User: The target is an HNH endonuclease from Bacillales.

Target sequence: MSNLTKETFTKCINLLKQVAKQNELSELVISSKDVHKLVGGYPGKDHRMPVCCDAMYDAMSDKDEILEKPPKDKGASLKIKYYL

Starting nanobody, numbered sequentially along its chain: DVQLVESGGGLVQPGGSLRLSCAASGDISIFDIMGWYRQAPGKQRELVATISIGGVTDYADSVKGRFTISRDNAKNTVYLQMNSLRPEDTAVYYCNAQVNLGVSILLKYWGQGTLVTVSS

The two are predicted to dock like this:
């Protein structure tokens, strides 16, 4: 089982940006559900979705866009566009 | 950061063997499929072999029975054992990793490649 810390989610997000950039994408659109599933432990009773969302918010720059914001800010439907 | 580093390429005579390794410098658990592609001069890059995280393998017809892909999850390493090598196997061999982001995009991540030359 993966360690479900902010650092682990951040490393996943950074790796996805790295992969997307190598694929010559100008932007990366990812959801918190996708990030958490890739890291592991989601779905499940002991998930850390708020921590995943915090990592996603922290990885934003000024030009990045929140495409979908969950009702409680830190849910599985969070979707962010990262410009690369 | 994660890097995919290939090794084990070189010059070998026809009928010989080589074992390629692809080592990851970081956590590669997010990649659903790892594999090997190759590109000969003047040709398009082509699939050689893939292996899923669950160990399911697939091979190009041209290498079946001669090449074996395997992975060592403890070492974060994928191997390609190449036997009965032929001159037409000469190419740069690239390690590849793939991640599926839901239904949107299958992203491919590549190493820098290792040259295999099969010649007398």
């Amino acid at each position: 089982m993966s360690n479900l810390t902010k650092e682990t989610f951040t490393k996943c997000i950074n790796l996805l940006k790295q992969v997307a950039k190598q694929n010559e994408l100008s932007e990366l659109v990812i959801s918190s559900k996708d990030v958490h599933k890739l890291v592991g432990g989601y779905p499940g009773k002991d998930h850390r979705m708020p921590v995943c969302c915090d990592a996603m918010y922290d990885a934003m720059s000024d030009k990045d866009e929140i495409l979908e914001k969950p009702p409680k800010d830190k849910g599985a439907s969070l979707k962010i566009k990262y410009y690369l | 950061d994660v890097q995919l580093v290939e090794s084990g390429g070189g010059l070998v005579q026809p009928g010989g063997s080589l074992r390629l390794s692809c080592a990851a410098s970081g956590d590669i658990s997010i990649f659903d499929i790892m594999g090997w592609y190759r590109q000969a001069p003047g040709k398009q890059r082509e699939l050689v072999a893939t292996i899923s995280i669950g160990g399911v393998t697939d091979y190009a017809d041209s290498v079946k029975g001669r090449f074996t892909i395997s992975r060592d999850n403890a070492k974060n390493t994928v191997y390609l054992q190449m036997n009965s090598l032929r001159p037409e196997d000469t190419a740069v061999y690239y390690c590849n990793a793939q991640v599926n982001l839901g239904v949107s995009i299958l992203l491919k991540y590549w190493g820098q490649g290792t040259l295999v030359t099969v010649s007398s």

Model: All the structures and effects described here come from computer predictions, not measurements.

User: What does replacing the binder's Gly102 with His do?

Model: Predicted binding is essentially unchanged. This CDR3 position only grazes the target's Asp34 with either residue, and the binder's Val99 loses its packing on target Leu16. The starting sequence remains the working design.

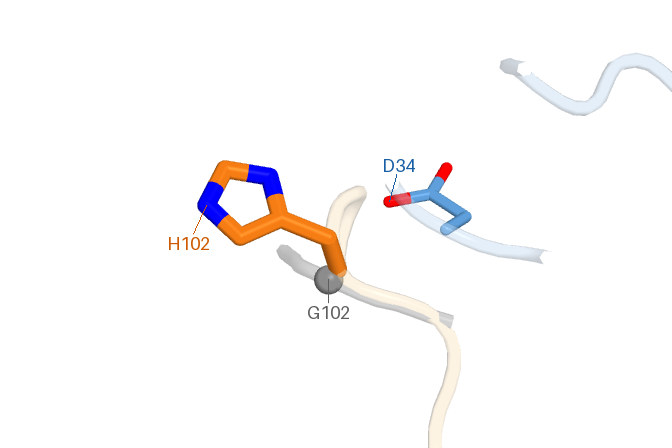
Gly102 to His near target Asp34, with the old side chain in gray, the new one in orange and target residues in blue. The close-ups each come from a single predicted structure, whose polar contacts are dashed; only those that persist from model to model count as bonds in the text.

User: What about Asp27 to Glu, Val103 to Glu and Ser104 to Tyr together?

Model: Predicted binding is improved, and this mutant becomes the working design. In CDR1, Asp27 has no steady contact, whereas the longer Glu forms a salt bridge with target Lys11, though it also nears the like-charged target Glu7. In CDR3, position 103 still makes no lasting contact, and Tyr104 brushes target Leu28 and Val29. No single replacement can take the credit.

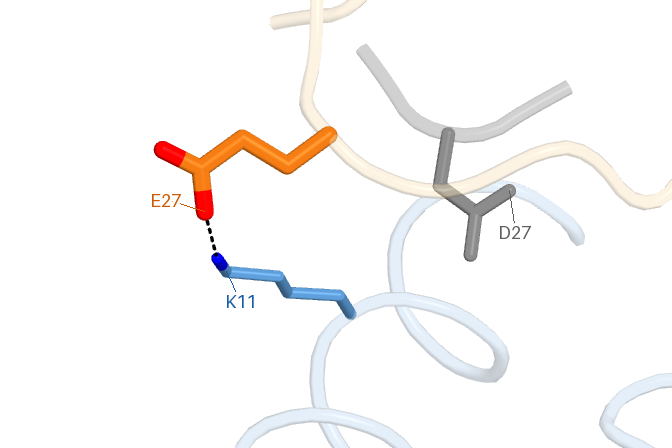
Asp27 to Glu beside target Lys11, with the old binder laid onto the new pose.

User: And Leu101 to Gly?

Model: This greatly reduces predicted binding. Leu101, in CDR3, packs against the target's Leu16 and Ile30, and with Gly the binder cannot be placed reliably. Removing the side chain probably leaves that hydrophobic surface uncovered.

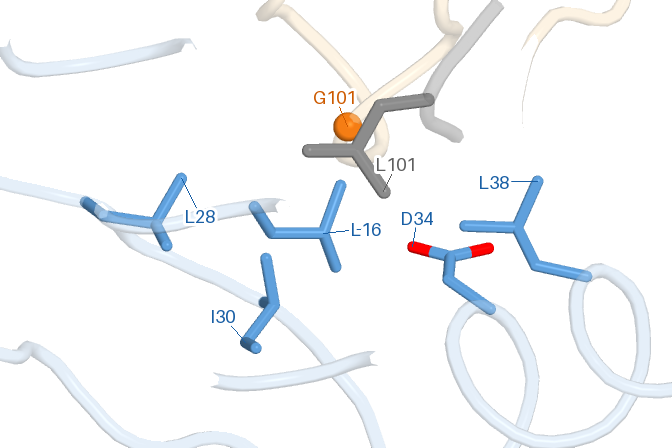
Leu101 to Gly, with target Leu16, Leu28, Ile30, Asp34 and Leu38.

User: How does Gly102 to Asn fare?

Model: It makes no real difference to predicted binding, so Gly stays. Asn could donate a hydrogen bond to target Asp34, but like Gly it only skims that residue.

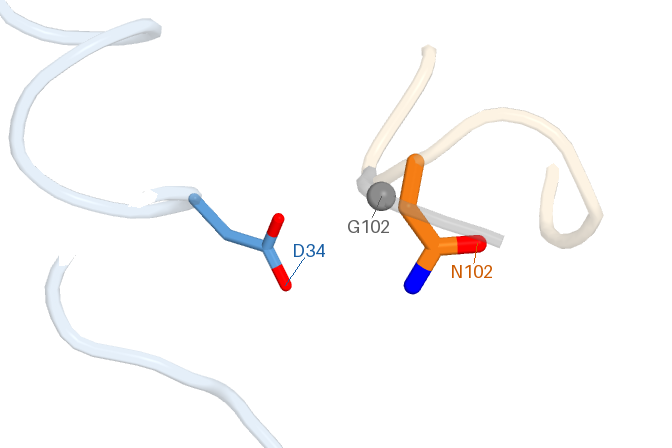
Gly102 to Asn near target Asp34.

User: Suppose Ile28 goes to Asn, Gly102 to Tyr and Lys108 to Met.

Model: Predicted binding is sharply reduced, and no dependable pose emerges. In the working design, Ile28 of CDR1 rests on target Lys11 and Cys12, Gly102 lies at the edge of target Asp34, and Lys108 of CDR3 makes a backbone hydrogen bond with target Asn23. Losing hydrophobic packing at 28 is a plausible cause, but the three effects cannot be separated.

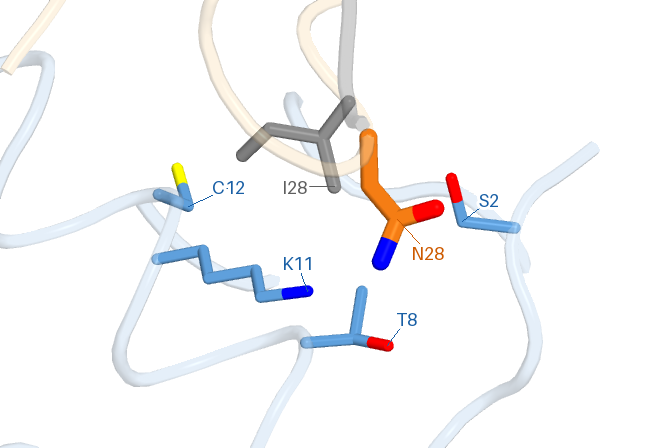
Ile28 to Asn laid onto the earlier pose, with target Ser2, Thr8, Lys11 and Cys12.

User: What happens with Leu101 to Asp?

Model: Again predicted binding is heavily reduced, with no trustworthy arrangement of the complex. Asp would put a charge where Leu meets the target's Leu16 and Ile30. Together with the Gly result, this suggests that the site needs nonpolar bulk.

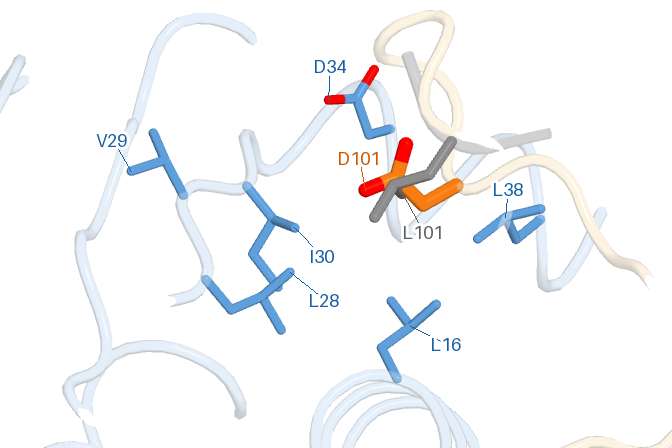
Leu101 to Asp laid onto the earlier pose, with target Leu16, Leu28, Val29, Ile30, Asp34 and Leu38.

User: And Glu27 to Tyr?

Model: Predicted binding holds steady, and Glu is kept. Tyr gives up both the salt bridge to target Lys11 and the unfavorable approach to target Glu7, and lies against target Thr8 and Lys11 instead. These changes may roughly cancel.

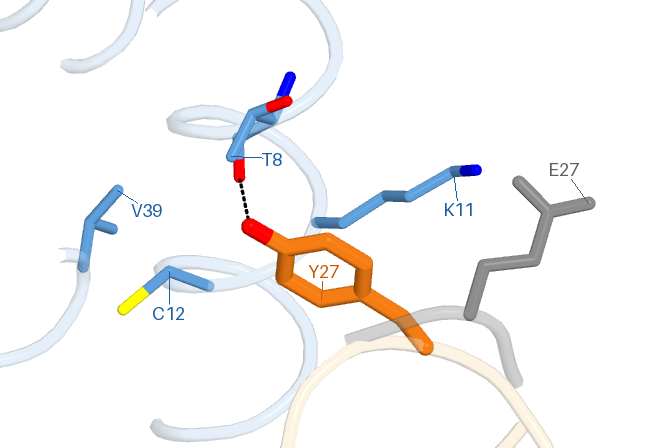
Glu27 to Tyr, with target Thr8, Lys11, Cys12 and Val39.

User: What about Ile28 to Tyr?

Model: The result is a large reduction in predicted binding, and the binder's placement becomes uncertain. Ile fits against target Lys11 and Cys12, where a long aromatic side chain may simply lack room.

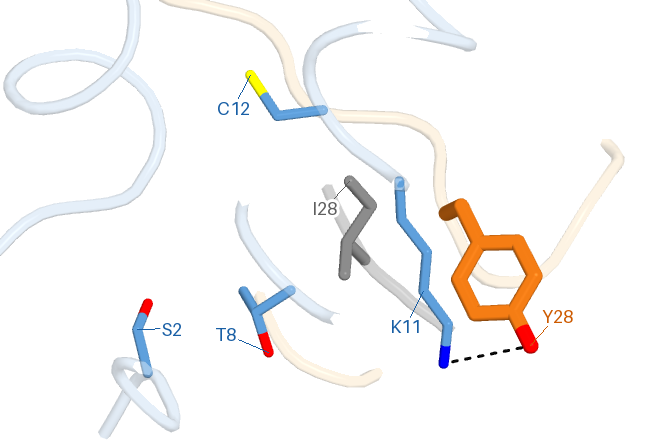
Ile28 to Tyr, with target Ser2, Thr8, Lys11 and Cys12.

User: And Ile28 to Leu?

Model: Predicted binding is about the same, so Ile stays. Leu keeps the packing on target Lys11 and Cys12, suggesting that an aliphatic side chain of this size suits the spot. The binder's Glu27 loses its salt bridge and its proximity to target Glu7, at no evident net cost.

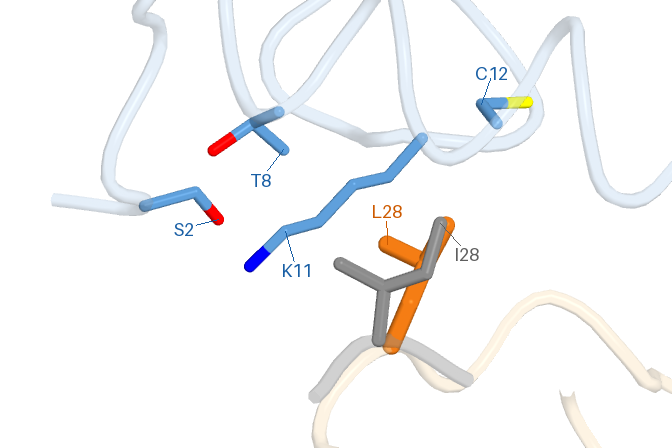
Ile28 to Leu, with target Ser2, Thr8, Lys11 and Cys12.

User: What does Leu107 to Arg do?

Model: It leaves predicted binding much reduced, without a credible pose. Leu107, in CDR3, sits against target Val19 and Asn23. A long, charged Arg is probably a poor partner for the nonpolar Val19.

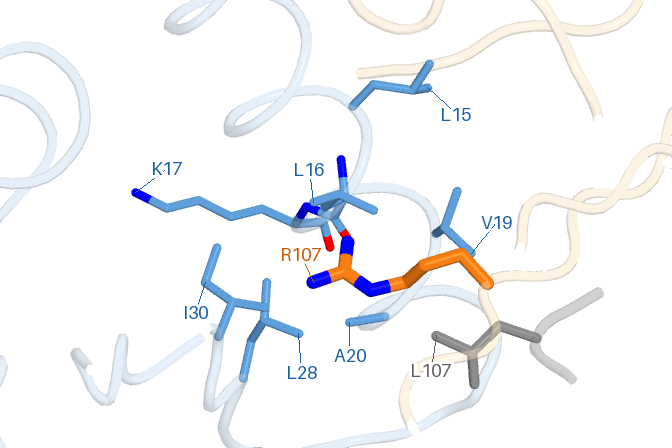
Leu107 to Arg laid onto the earlier pose, with target Leu15, Leu16, Lys17, Val19, Ala20, Leu28 and Ile30.

User: How about Glu27 to Asp, Tyr104 to Ser and Lys108 to Asn together?

Model: Predicted binding hardly moves, and the working design stands. Asp27 also forms the salt bridge with target Lys11, while Ser104 loses Tyr's light touch on target Leu28 and Val29. Asn108 preserves the hydrogen bond to target Asn23, as is reasonable for a bond made through the backbone. Two of the three earlier replacements are undone here, so the source of that gain remains unclear.

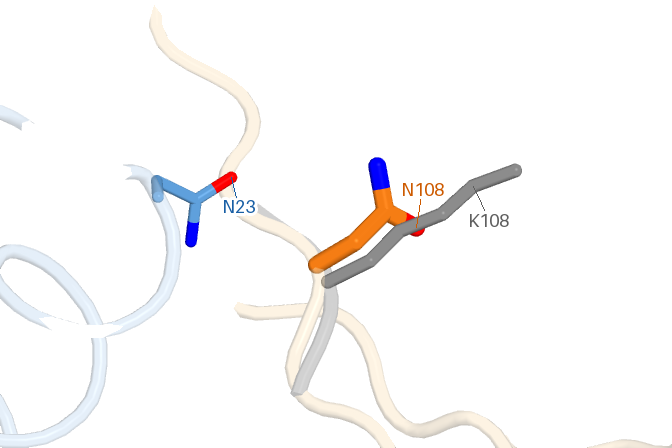
Lys108 to Asn beside target Asn23.

User: What if the binder's Ile30 becomes Ala?

Model: Predicted binding is severely reduced, and the complex has no well-defined pose. This CDR1 Ile nestles among the target's Leu15, Leu16 and Leu38. Ala's lone methyl group is probably too small to reach across all three.

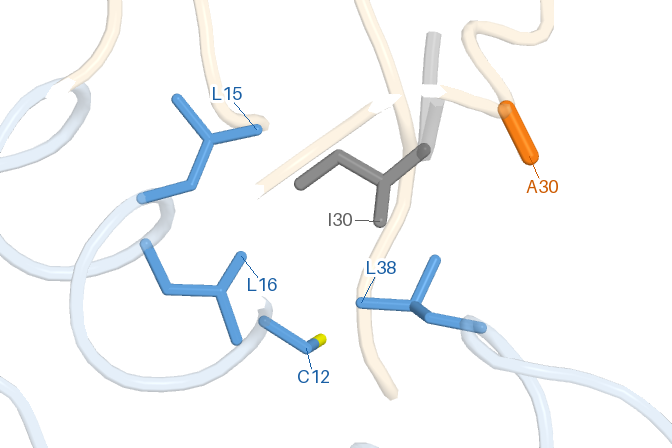
Binder Ile30 to Ala laid onto the earlier pose, with target Cys12, Leu15, Leu16 and Leu38.

User: And Ile105 to Gly?

Model: That improves predicted binding, and Gly105 joins the working design. Neither residue has a steady contact at this CDR3 position, but the pose shifts. The binder's Ile30 gains target Val19, and its Leu101 now packs on target Ala20 and Leu28. Meanwhile, framework residues Asp1 and Val2 lose their contacts with target Gln18 and Leu15. The benefit looks indirect, perhaps because Gly lets the loop bend more freely.

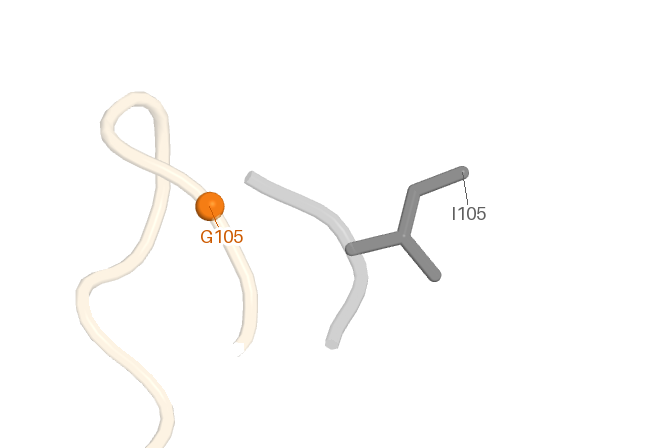
Ile105 to Gly, with the old binder laid onto the new pose and no target residue close enough to draw.

User: What about Val99 to Tyr?

Model: A steep reduction in predicted binding follows, with no reliable pose. Val99, in CDR3, now makes only glancing contact with target Leu16, so lost packing explains little. More likely, the big ring crowds the interface or disturbs the loop.

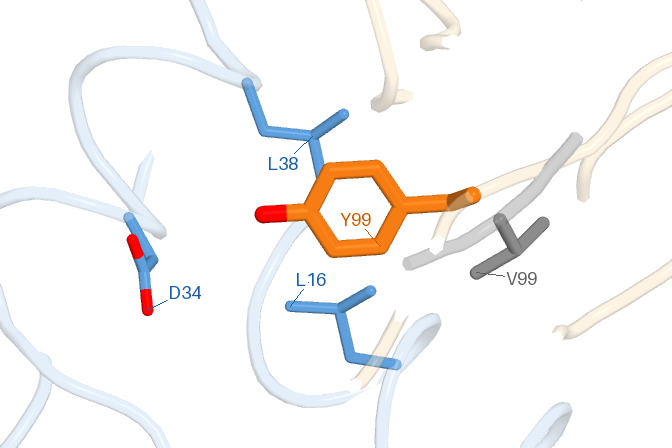
Val99 to Tyr, with target Leu16, Asp34 and Leu38.

User: And Tyr104 to Ser on its own?

Model: Predicted binding is reduced, so Tyr stays. In the current pose, Tyr104 packs on target Leu25, Glu27, Leu28 and Val29, and hydrogen bonds to that Glu. Ser offers only a hydrogen bond to the backbone of target Val29. The pose also shifts, restoring the contacts of the binder's Asp1 and Val2 but undoing the recent gains at its Ile30 and Leu101. The ring seems to matter more now that it has a broad surface to lie on, which may explain why the earlier Ser104 mutant shows no loss.

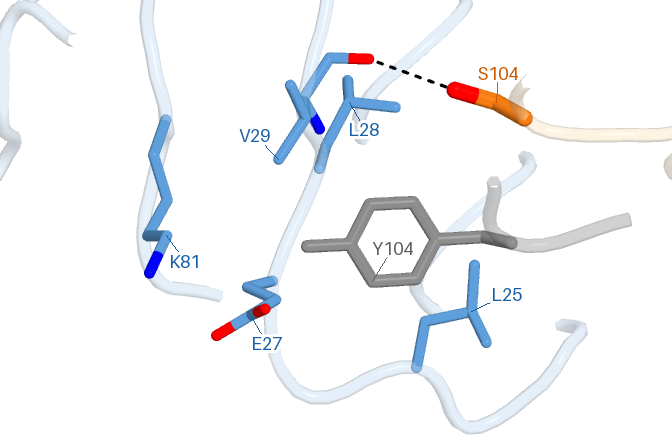
Tyr104 to Ser, with target Leu25, Glu27, Leu28, Val29 and Lys81.

User: What comes of Glu27 to Asp, Leu101 to Thr and Leu107 to Phe?

Model: Together they greatly reduce predicted binding. Asp27 retains the salt bridge to target Lys11, and Phe107 extends Leu's contact with target Asn23 to Val19 and Leu25. However, Thr101 trades Leu's packing on target Ala20 and Leu28 for faint contacts, and the binder's Ile30 loses target Leu16 and Val19. New hydrogen bonds from the binder's Val2 and Tyr109 to target Gln22 do not compensate. The smaller, more polar Thr is a likely cause given the other results at 101, though it is not isolated here.

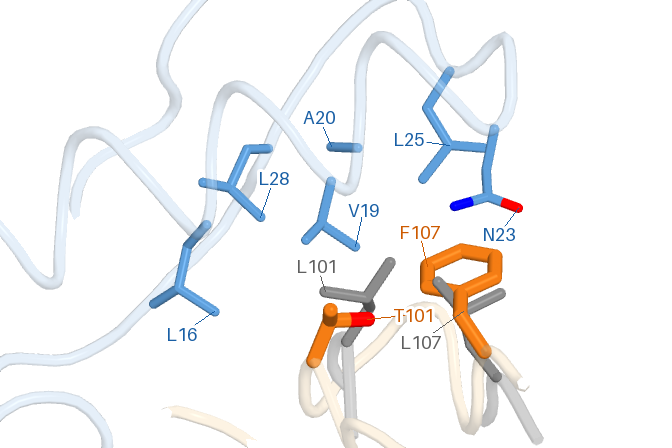
Leu101 to Thr and Leu107 to Phe, with target Leu16, Val19, Ala20, Asn23, Leu25 and Leu28.

User: And the binder's Ile30 to Leu?

Model: Predicted binding is strongly reduced, and the pose is left in doubt. Ile here packs on target Leu15, Leu16 and Val19. Leu is the same size and similarly hydrophobic but branches farther from the backbone, so this site appears to select for shape as well as the bulk that Ala lacks.

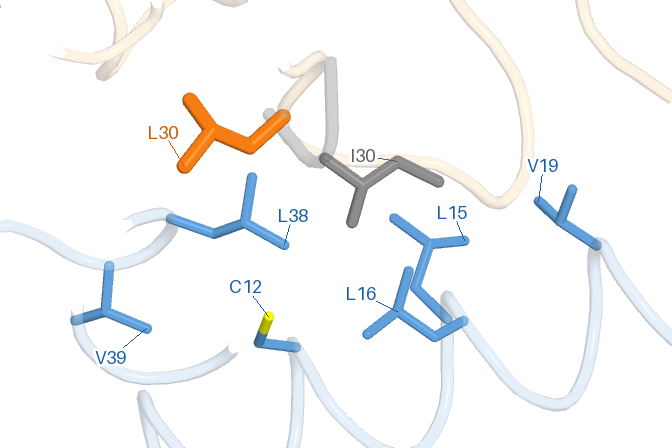
Binder Ile30 to Leu laid onto the earlier pose, with target Cys12, Leu15, Leu16, Val19, Leu38 and Val39.

User: What does Gly102 to His do in the current working design?

Model: Here predicted binding is improved, and His102 is carried forward. Gly has no steady contact, and His only grazes target Asp34. The pose shifts so that the binder's Asp1 and Val2 regain target Gln18 and Leu15, while its Ile30 loses target Val19 and its Leu101 loses target Ala20 and Leu28. These contacts do not explain the gain, since a similar shift accompanies the loss with Ser104. The same replacement is neutral in the starting design, so its effect depends on the surrounding sequence.

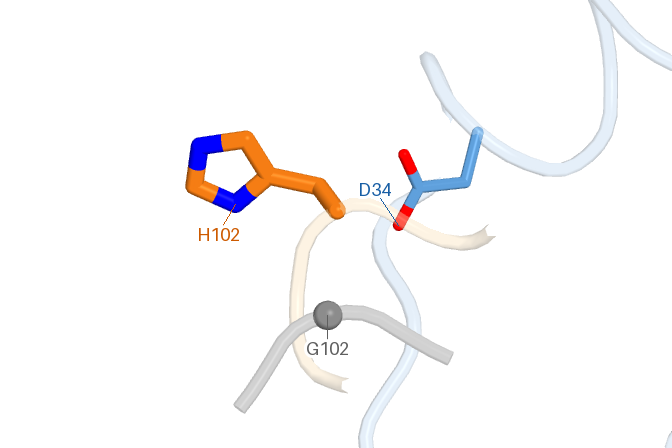
Gly102 to His in the Gly105 design, near target Asp34.

User: Which design comes out best, and what does this target want?

Model: The best carries Asp27 to Glu, Gly102 to His, Val103 to Glu, Ser104 to Tyr and Ile105 to Gly. Its predicted binding is greatly improved over the start, and its interface is modelled with confidence.

Final sequence: DVQLVESGGGLVQPGGSLRLSCAASGEISIFDIMGWYRQAPGKQRELVATISIGGVTDYADSVKGRFTISRDNAKNTVYLQMNSLRPEDTAVYYCNAQVNLHEYGLLKYWGQGTLVTVSS

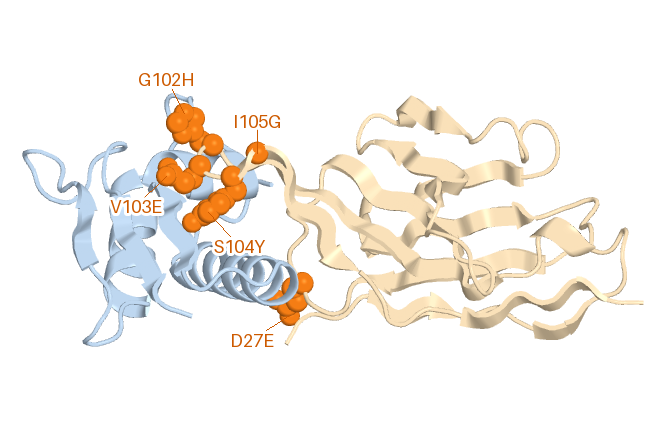
The final complex, with the target in pale blue, the binder in pale orange and side chains that differ from the start as orange spheres.

The predictions favor closely fitting hydrophobic side chains on the target's helical surface. The binder needs Ile at 30 against target Leu15, Leu16 and Leu38, Leu at 101 against target Leu16 and Ile30, and Ile or Leu at 28 against target Lys11 and Cys12. A compact Val at 99 meets target Leu38, and Leu107 covers target Val19 and Asn23. The binder's Phe31, Tyr109 and Trp110 add packing along target Leu15, Val19 and Gln22, though no mutant tests them.

Around this core, the predictions favor Tyr104 against target Leu25, Leu28 and Val29, with Gly at 105 and, in that setting, His at 102. Glu103 ends up packing on target Val29, but its own contribution is unknown. Position 27 tolerates an acid or Tyr beside target Lys11, and the backbone bond at 108 survives with Lys or Asn.

The replacements to avoid, on these predictions, are charged ones at 101 or 107, smaller ones at 30, 101 or 104, bulky Tyr at 28 or 99, and even the seemingly mild Leu at 30.